User: What surface of the target does this minibinder cover?

Advisor: It covers a mostly helical face of a DUF2783 domain-containing protein from Burkholderiales, where hydrophobic side chains lie among charged ones. Structures and outcomes alike are computed here, not measured in an assay.

User: These are the sequences.

Target: MSLNTELNLADPDAFYERMIELHAGLTDQQSLRLNDRLAALLSATVADTAVLREAVAVANDGANDGADDGADDAARSPIHVAKLILLLANHIGDSAILDRIFSEGARMAAELASTPAPGNVPS

Starting binder: MSILDILRRADRIARAIRRGEYPYRRLRRFIARFARRRGLDPDDPEDIRRLLRLFSKIGYRFFLMYLARRELEEEA

Computed backbone of the complex, before any changes:
Amino acid sequence: MSLNTELNLADPDAFYERMIELHAGLTDQQSLRLNDRLAALLSATVADTAVLREAVAVANDGANDGADDGADDAARSPIHVAKLILLLANHIGDSAILDRIFSEGARMAAELASTPAPGNVPS
Amino acid sequence: MSILDILRRADRIARAIRRGEYPYRRLRRFIARFARRRGLDPDDPEDIRRLLRLFSKIGYRFFLMYLARRELEEEA
């Protein structure tokens, strides 16, 4: 099976809004961890290695110079993960499945927000 | 419209905003549309501060995808 790159979300604006809202109130590090967990959940839901490999390749397509310039590799990784999340969610397309994924995402976000990050010191 | 078109446009918008070349009135119009869809008041400074907080590196990337879709819809 191949990755579906035609727009397949029932309400794409709502998807972007839900994703932005999940990150509300999180630090950049908490947001990175949330997106890593979301990408893993979406990948497990798709459960098709060929589709996943194609989605990663598309997310990593760097032919266009420079949404990020000069940043280290860690800074570039969040952009590729965000692209991967959109590609996988679009491939799934099913609103009921995506609603369950967003509900789990909200629980993960609340857990991350309530757990102190290692290495933080009061300033 | 494909997801690939959205991803490419979002990268161009990000570059234009970073260079100060993105039309400011267009940006304001899309921010206001986004705020109203979330039930926020784009004229309320507290609601706007909440939206600006979403422009962290991660949330900002999804907002760029939103802008890209809006532009492509207007061009169609």

How do they fit together?

Advisor: The binder's fourth helix lies across target Tyr16, Met19, Ile20 and the stretch from Pro78 to Leu86. Its first helix reaches target Thr5 and Leu87, and its second meets target Glu17. Each mutant is compared with the reference, the best design so far, beginning with the starting binder.

User: Would p.Phe62Ala likely compromise the binder's hold on the target?

Advisor: Yes, the predicted hold weakens. In the fourth helix, binder Phe62 nestles among target Met19, Ile20, Ala82 and Ile85. Alanine reaches only Ile20, probably leaving that hydrophobic pocket underfilled.

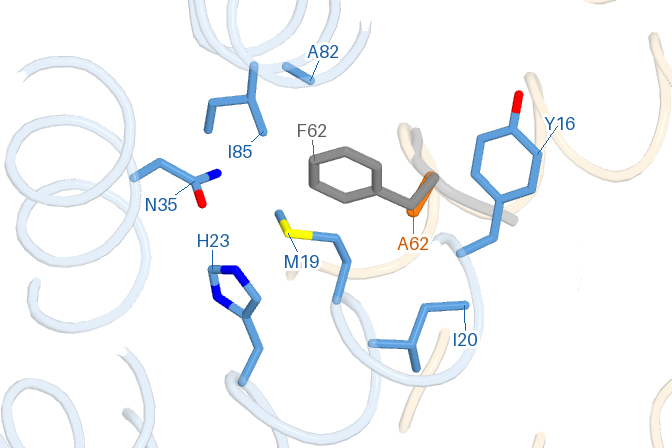
The site of p.Phe62Ala, with the old side chain gray, the new one orange and target residues, including Met19, Ile20, Ala82 and Ile85, blue. The close-ups each come from a single predicted structure, whose polar contacts are dashed; only those that persist from model to model count as bonds in the text.

User: I'm thinking about p.Tyr66Lys. Worth it?

Advisor: Not for binding; no change is expected. Binder Tyr66, one turn further along, rests against target Asp13 and Tyr16. Lysine still touches Tyr16 and forms salt bridges with target Asp13 and Glu17. However, binder Arg70 loses its bridge to Asp13, and binder Phe34 and Phe62 lose some packing, so the effects may cancel.

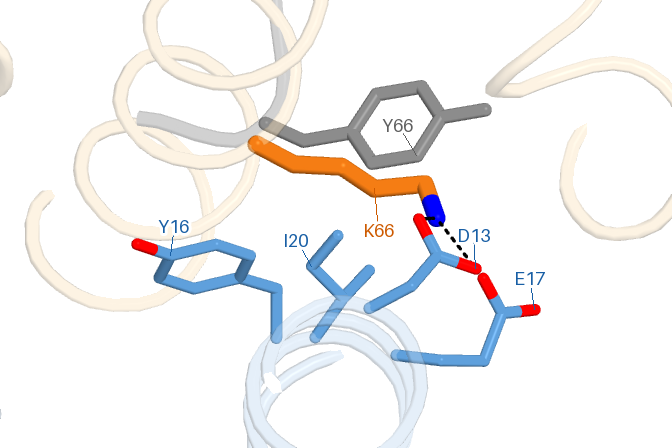
The site of p.Tyr66Lys, with target Asp13, Tyr16 and Glu17.

User: Gain, loss or no change from p.Phe62Tyr?

Advisor: No change is predicted. Tyrosine keeps the phenylalanine's pocket contacts, reaches target His23 and hydrogen-bonds to target Asn35. The ring seems to be what counts, and the new bond may only repay the cost of taking a hydroxyl out of water.

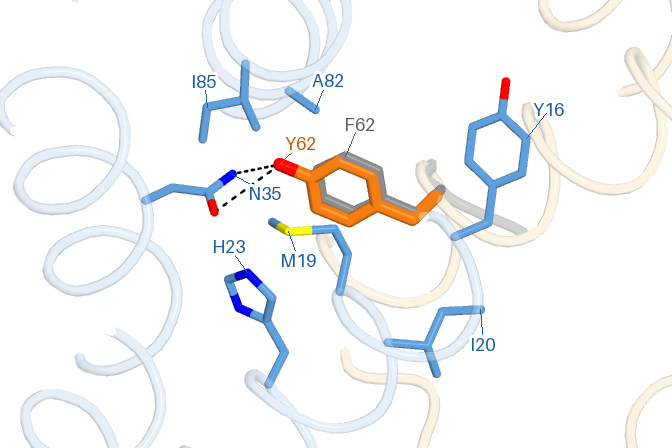
The site of p.Phe62Tyr, with target Met19, Ile20, His23 and Asn35.

User: Would p.Ile3Tyr loosen the hold?

Advisor: Unlikely; the predicted hold stays about the same. Binder Ile3, in the first helix, touches target Thr5, Leu7, Leu86, Leu87 and Asn90. Tyrosine keeps most of this and adds a hydrogen bond to the Leu86 backbone. Both residues make a backbone-to-backbone hydrogen bond with Thr5, which may help explain the tolerance.

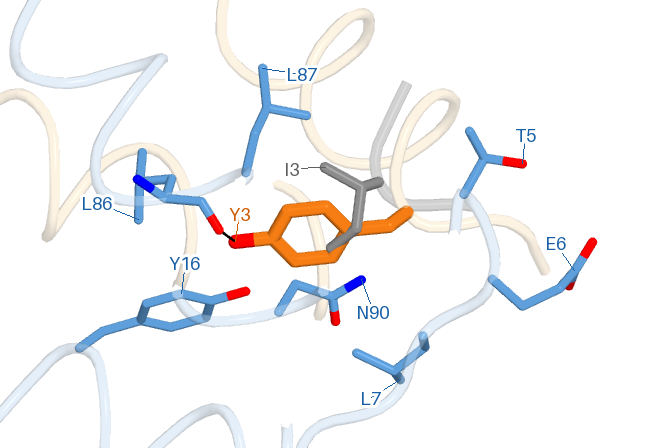
The site of p.Ile3Tyr, with target Thr5, Leu7, Leu86, Leu87 and Asn90.

User: Is p.Arg61His worth making?

Advisor: Probably, yes. A gain in binding is predicted, and this mutant becomes the reference. Binder Arg61, in the fourth helix, lies against target Ile79 and Ala82 with no salt bridge. Histidine sits against target Pro78 and Ile79, and a compact ring may suit that nonpolar patch better than a long, charged chain. Binder Arg38 also comes into contact with target Glu21.

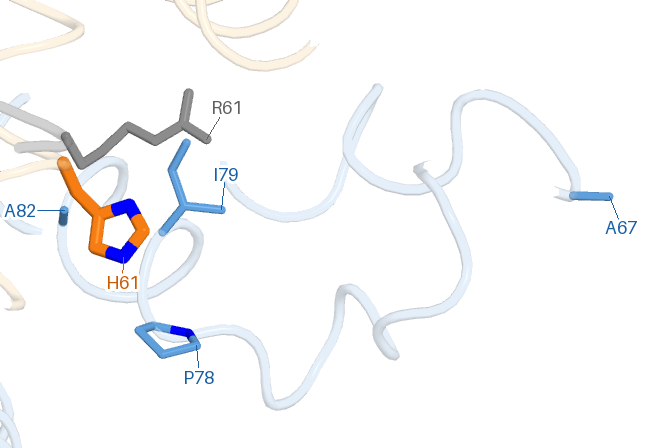
The site of p.Arg61His, with target Pro78, Ile79 and Ala82.

User: Gain, loss or no change from p.Phe63Ile?

Advisor: A predicted loss. Either residue at this fourth-helix position touches target Ile20, so the direct contact does not explain it. In the second helix, binder Arg33 switches from target Asp13 to Glu17, and binder Arg37 from Glu17 to Glu21. The phenylalanine may help hold the binder's helices in place.

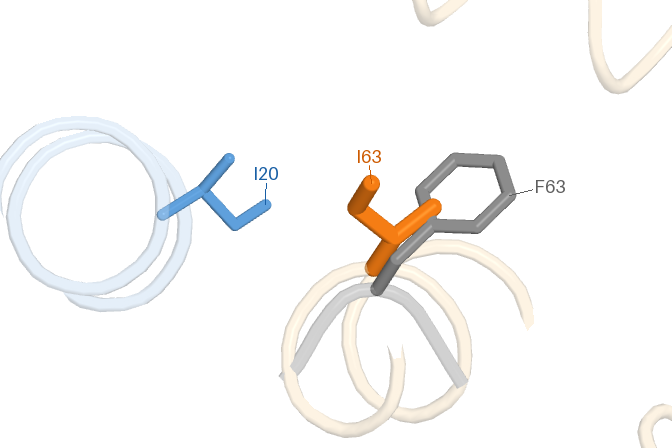
The site of p.Phe63Ile, with target Ile20.

User: Would p.Phe34Met compromise the hold?

Advisor: Unlikely; the modelled hold is much the same. Binder Phe34, in the second helix, leans on target Glu17 and Ile20, and methionine reaches both. A flexible hydrophobic chain appears to serve as well as a ring here.

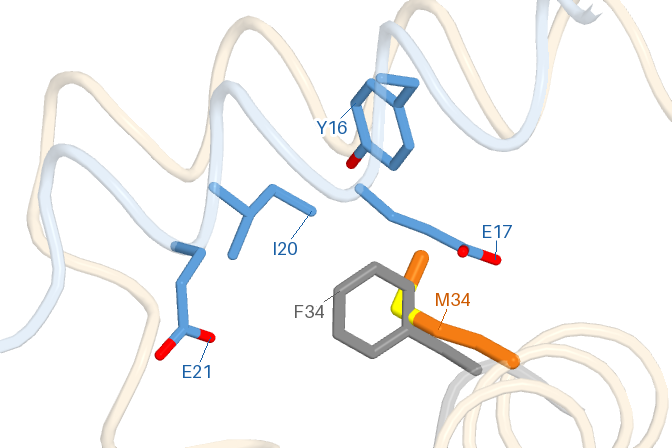
The site of p.Phe34Met, with target Glu17 and Ile20.

User: What about p.Ile58Thr? Worth it?

Advisor: Not for binding, which is expected to stay level. Binder Ile58, at the start of the fourth helix, meets target His23, Ser31, Leu32 and Pro78. The smaller, more polar threonine keeps only His23 and Ser31, suggesting that the hydrophobic contacts it gives up contribute little.

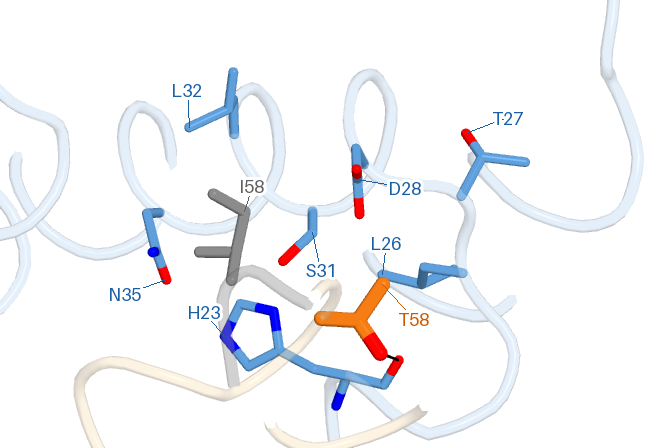
The site of p.Ile58Thr, with target His23, Ser31 and Leu32.

User: Gain, loss or no change from p.Tyr66Leu?

Advisor: The prediction is a loss. In the current reference, binder Tyr66 touches target Tyr16, while leucine touches both Tyr16 and Asp13, so more contact is not automatically better. Tyrosine and the tolerated lysine both have polar tips, which may suit the acidic surroundings better than pure hydrocarbon.

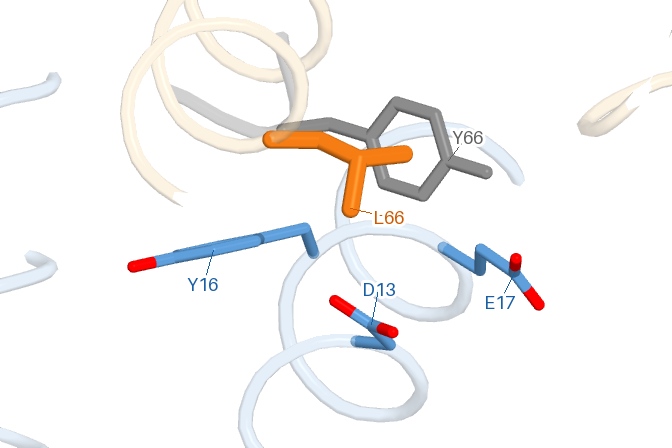
The site of p.Tyr66Leu, with target Asp13, Tyr16 and Glu17.

User: Would p.Arg70Asn weaken the hold?

Advisor: Unlikely; no real difference is predicted. Binder Arg70, late in the fourth helix, forms a salt bridge with target Asp13, which asparagine only grazes. Binder Arg33 loses its bridge to Asp13 too. Such pairs may be worth little where water competes for the charges.

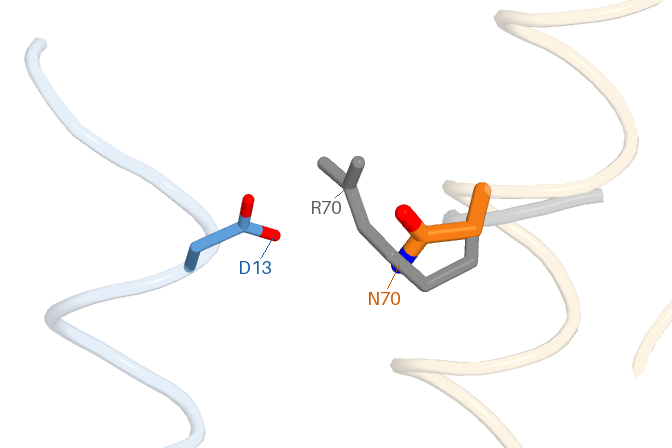
The site of p.Arg70Asn, with target Asp13.

User: I'm considering p.Phe62Arg. Worth it?

Advisor: Probably not; binding is predicted to fall. Arginine gives up the phenylalanine's contacts with target Met19, Ile20, Ala82 and Ile85 and lies against target His23 instead. Binder Arg38 also lets go of target Glu21. Taken with alanine and tyrosine, this suggests that the pocket needs uncharged bulk, which an aromatic ring supplies.

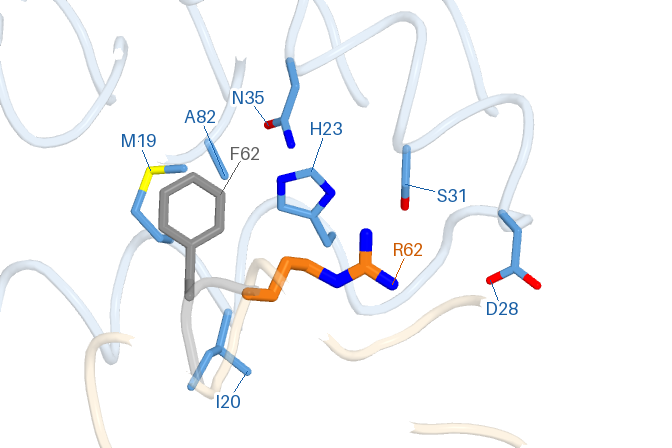
The site of p.Phe62Arg, with target Met19, Ile20, His23 and Ala82.

User: Gain, loss or no change from p.Met65Val?

Advisor: A loss is expected. From the middle of the fourth helix, binder Met65 spans target Tyr16, Ala82, Lys83 and Leu86. Valine keeps only Tyr16 and Leu86. It is probably too short to fill the space, and its branching near the backbone is also less suited to a helix.

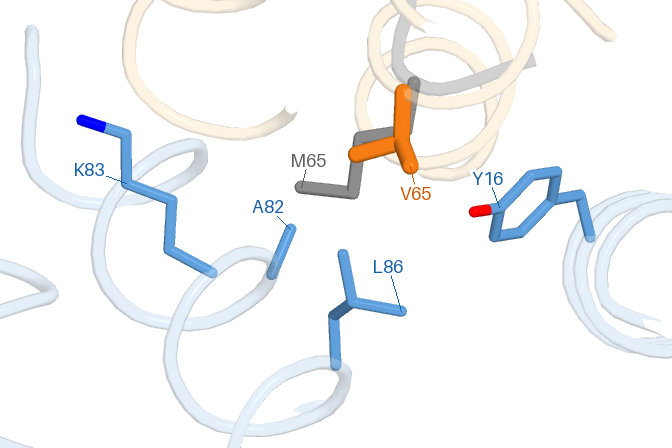
The site of p.Met65Val, with target Tyr16, Ala82, Lys83 and Leu86.

User: Is p.Arg70Gln likely to compromise the hold?

Advisor: No, the computed hold stays about level. Glutamine replaces the salt bridge to target Asp13 with a hydrogen bond, while binder Arg37 gains a bridge to target Asp11 and binder Arg33 loses its own to Asp13. As with asparagine, the charge at binder position 70 looks dispensable.

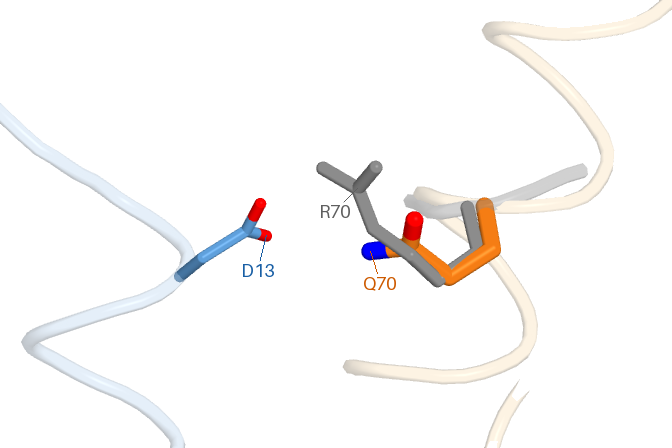
The site of p.Arg70Gln, with target Asp13.

User: Would p.Arg38Glu be worth it?

Advisor: Not for binding; it is predicted to stay about the same. Binder Arg38, in the second helix, forms a salt bridge with target Glu21, whereas glutamate makes no lasting contact with the target. Binder Arg37 takes over the pairing with Glu21 and binder Arg33 pairs with target Glu17, so neighboring arginines may cover for the reversed charge.

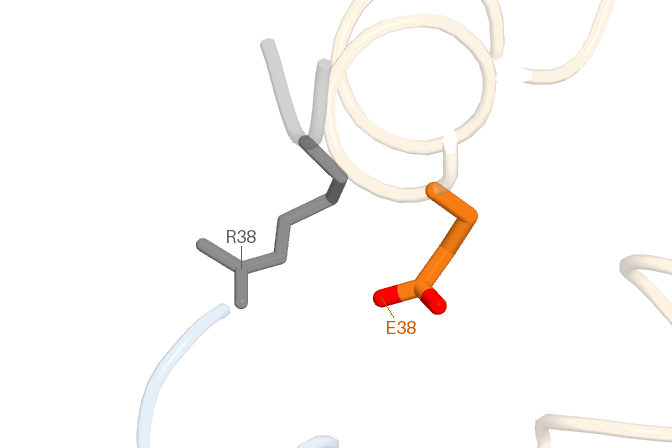
The site of p.Arg38Glu, with the old binder laid onto the new pose and no target residue close enough to be drawn.

User: Gain, loss or no change from p.Leu7Phe?

Advisor: No change is expected. Binder Leu7, in the first helix, sits against target Lys83 and Leu87, as does phenylalanine. The larger side chain finds no new partner, and binder Met65 loses touch with Lys83, so extra bulk seems to buy nothing.

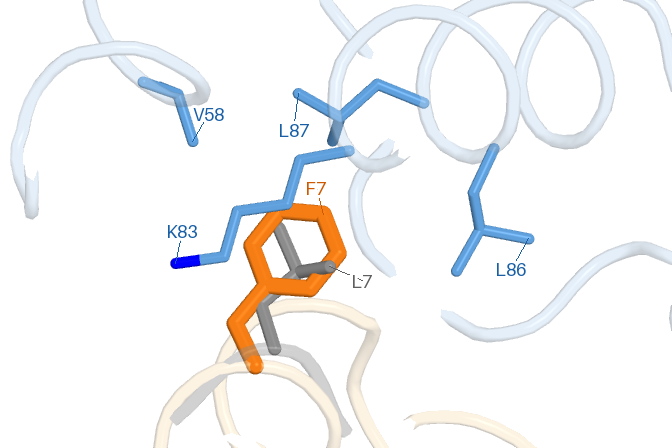
The site of p.Leu7Phe, with target Lys83 and Leu87.

User: Would p.Gly59Ser compromise the hold?

Advisor: Unlikely; the predicted hold tightens greatly, making this mutant the reference, with His61 retained. Binder Gly59, early in the fourth helix, only brushes target Ile20 and His23. Serine settles against His23, and neighboring binder Ile58 reaches target Asp28, although binder Arg69 loses its salt bridge to target Asp13. A small side chain may fill a gap and steady the helix, but the contacts alone hardly explain so large a gain.

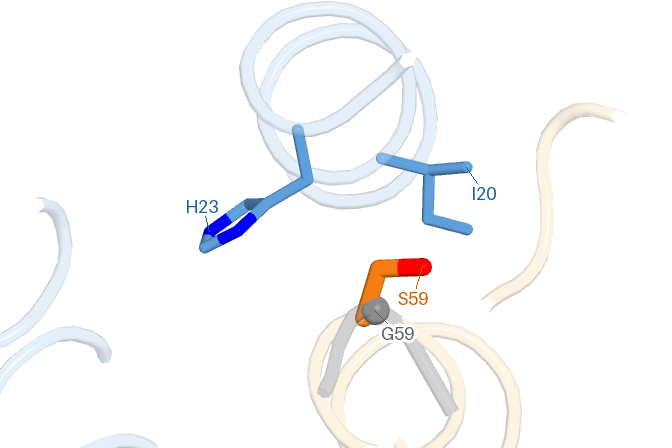
The site of p.Gly59Ser, with target Ile20 and His23.

User: I'm thinking about p.Arg69Gln. Worth it?

Advisor: Probably, yes. A large gain in binding is predicted, so this becomes the reference, keeping Ser59 and His61. Binder Arg69, in the fourth helix, lies against target Pro12 and Tyr16, now with no salt bridge. Glutamine keeps both contacts and adds a hydrogen bond to Tyr16. The benefit plausibly comes from trading an unpaired charge for a neutral group with a partner.

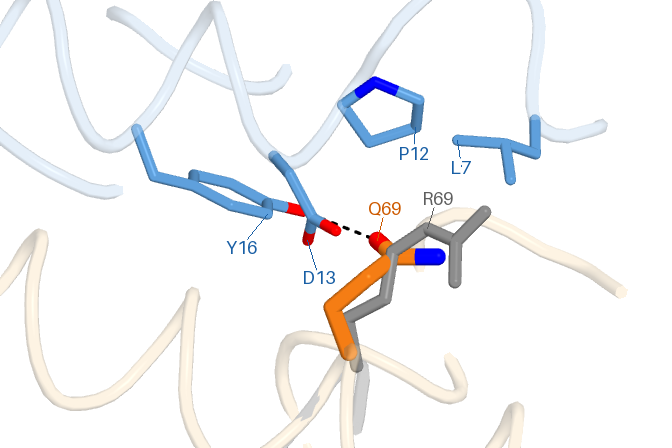
The site of p.Arg69Gln, with target Pro12, Asp13 and Tyr16.

User: Gain, loss or no change from p.Tyr66Met?

Advisor: A predicted loss. Binder Tyr66 here touches target Asp13 and Tyr16, while methionine shifts to Tyr16 and Glu17. Like leucine, it offers those acidic residues no strongly polar group. That fits a preference for a polar tip, though lysine's result comes from an earlier reference.

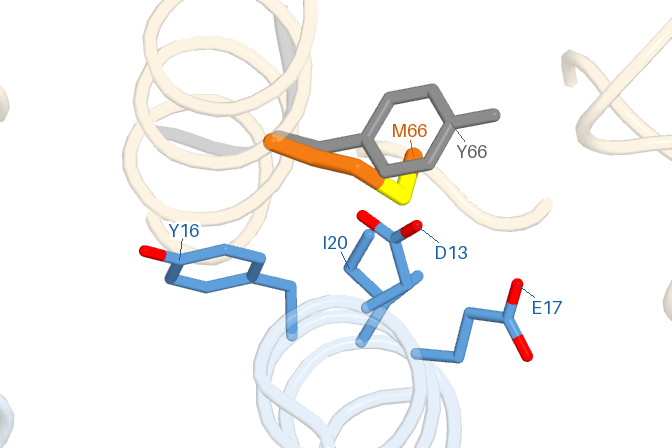
The site of p.Tyr66Met, with target Asp13, Tyr16 and Glu17.

User: Which design is best overall?

Advisor: The one combining p.Gly59Ser, p.Arg61His and p.Arg69Gln. It is predicted to bind far better than the starting binder, and its modelled interface is a confident one.

Final binder: MSILDILRRADRIARAIRRGEYPYRRLRRFIARFARRRGLDPDDPEDIRRLLRLFSKISYHFFLMYLAQRELEEEA

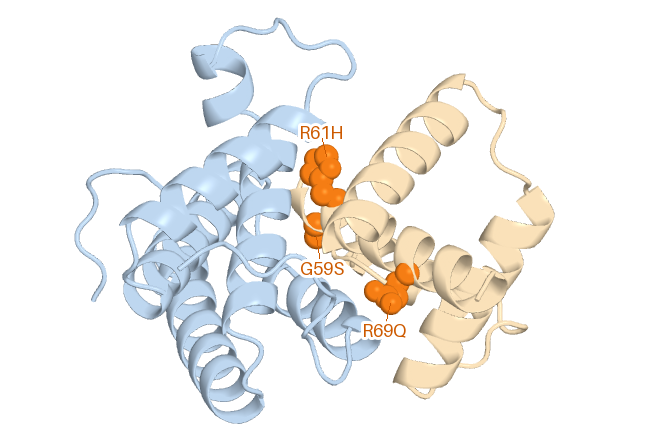
The whole final complex, with the target pale blue, the binder pale orange and the side chains that differ from the start as orange spheres.

User: So what does this target want from a binder?

Advisor: The predictions favor an interface carried by the binder's fourth helix. At its core, they favor phenylalanine or tyrosine at position 62, filling the pocket of target Met19, Ile20, Ala82 and Ile85, and a long hydrophobic chain like Met65, reaching from target Tyr16 to Lys83. Binder Phe63 is best kept too.

Around that core, they favor a small serine at 59 against target His23, a compact histidine at 61 by target Pro78 and Ile79, and a neutral glutamine at 69 hydrogen-bonded to target Tyr16. Binder position 66 seems to need a polar tip, as in tyrosine or lysine, near target Asp13.

Binder positions 3, 7, 34, 38, 58 and 70 tolerate the changes tried, and neither extra bulk nor peripheral salt bridges reliably help. The predictions argue against shrinking binder residues 62 or 65, putting arginine at 62 or isoleucine at 63, and placing leucine or methionine at 66.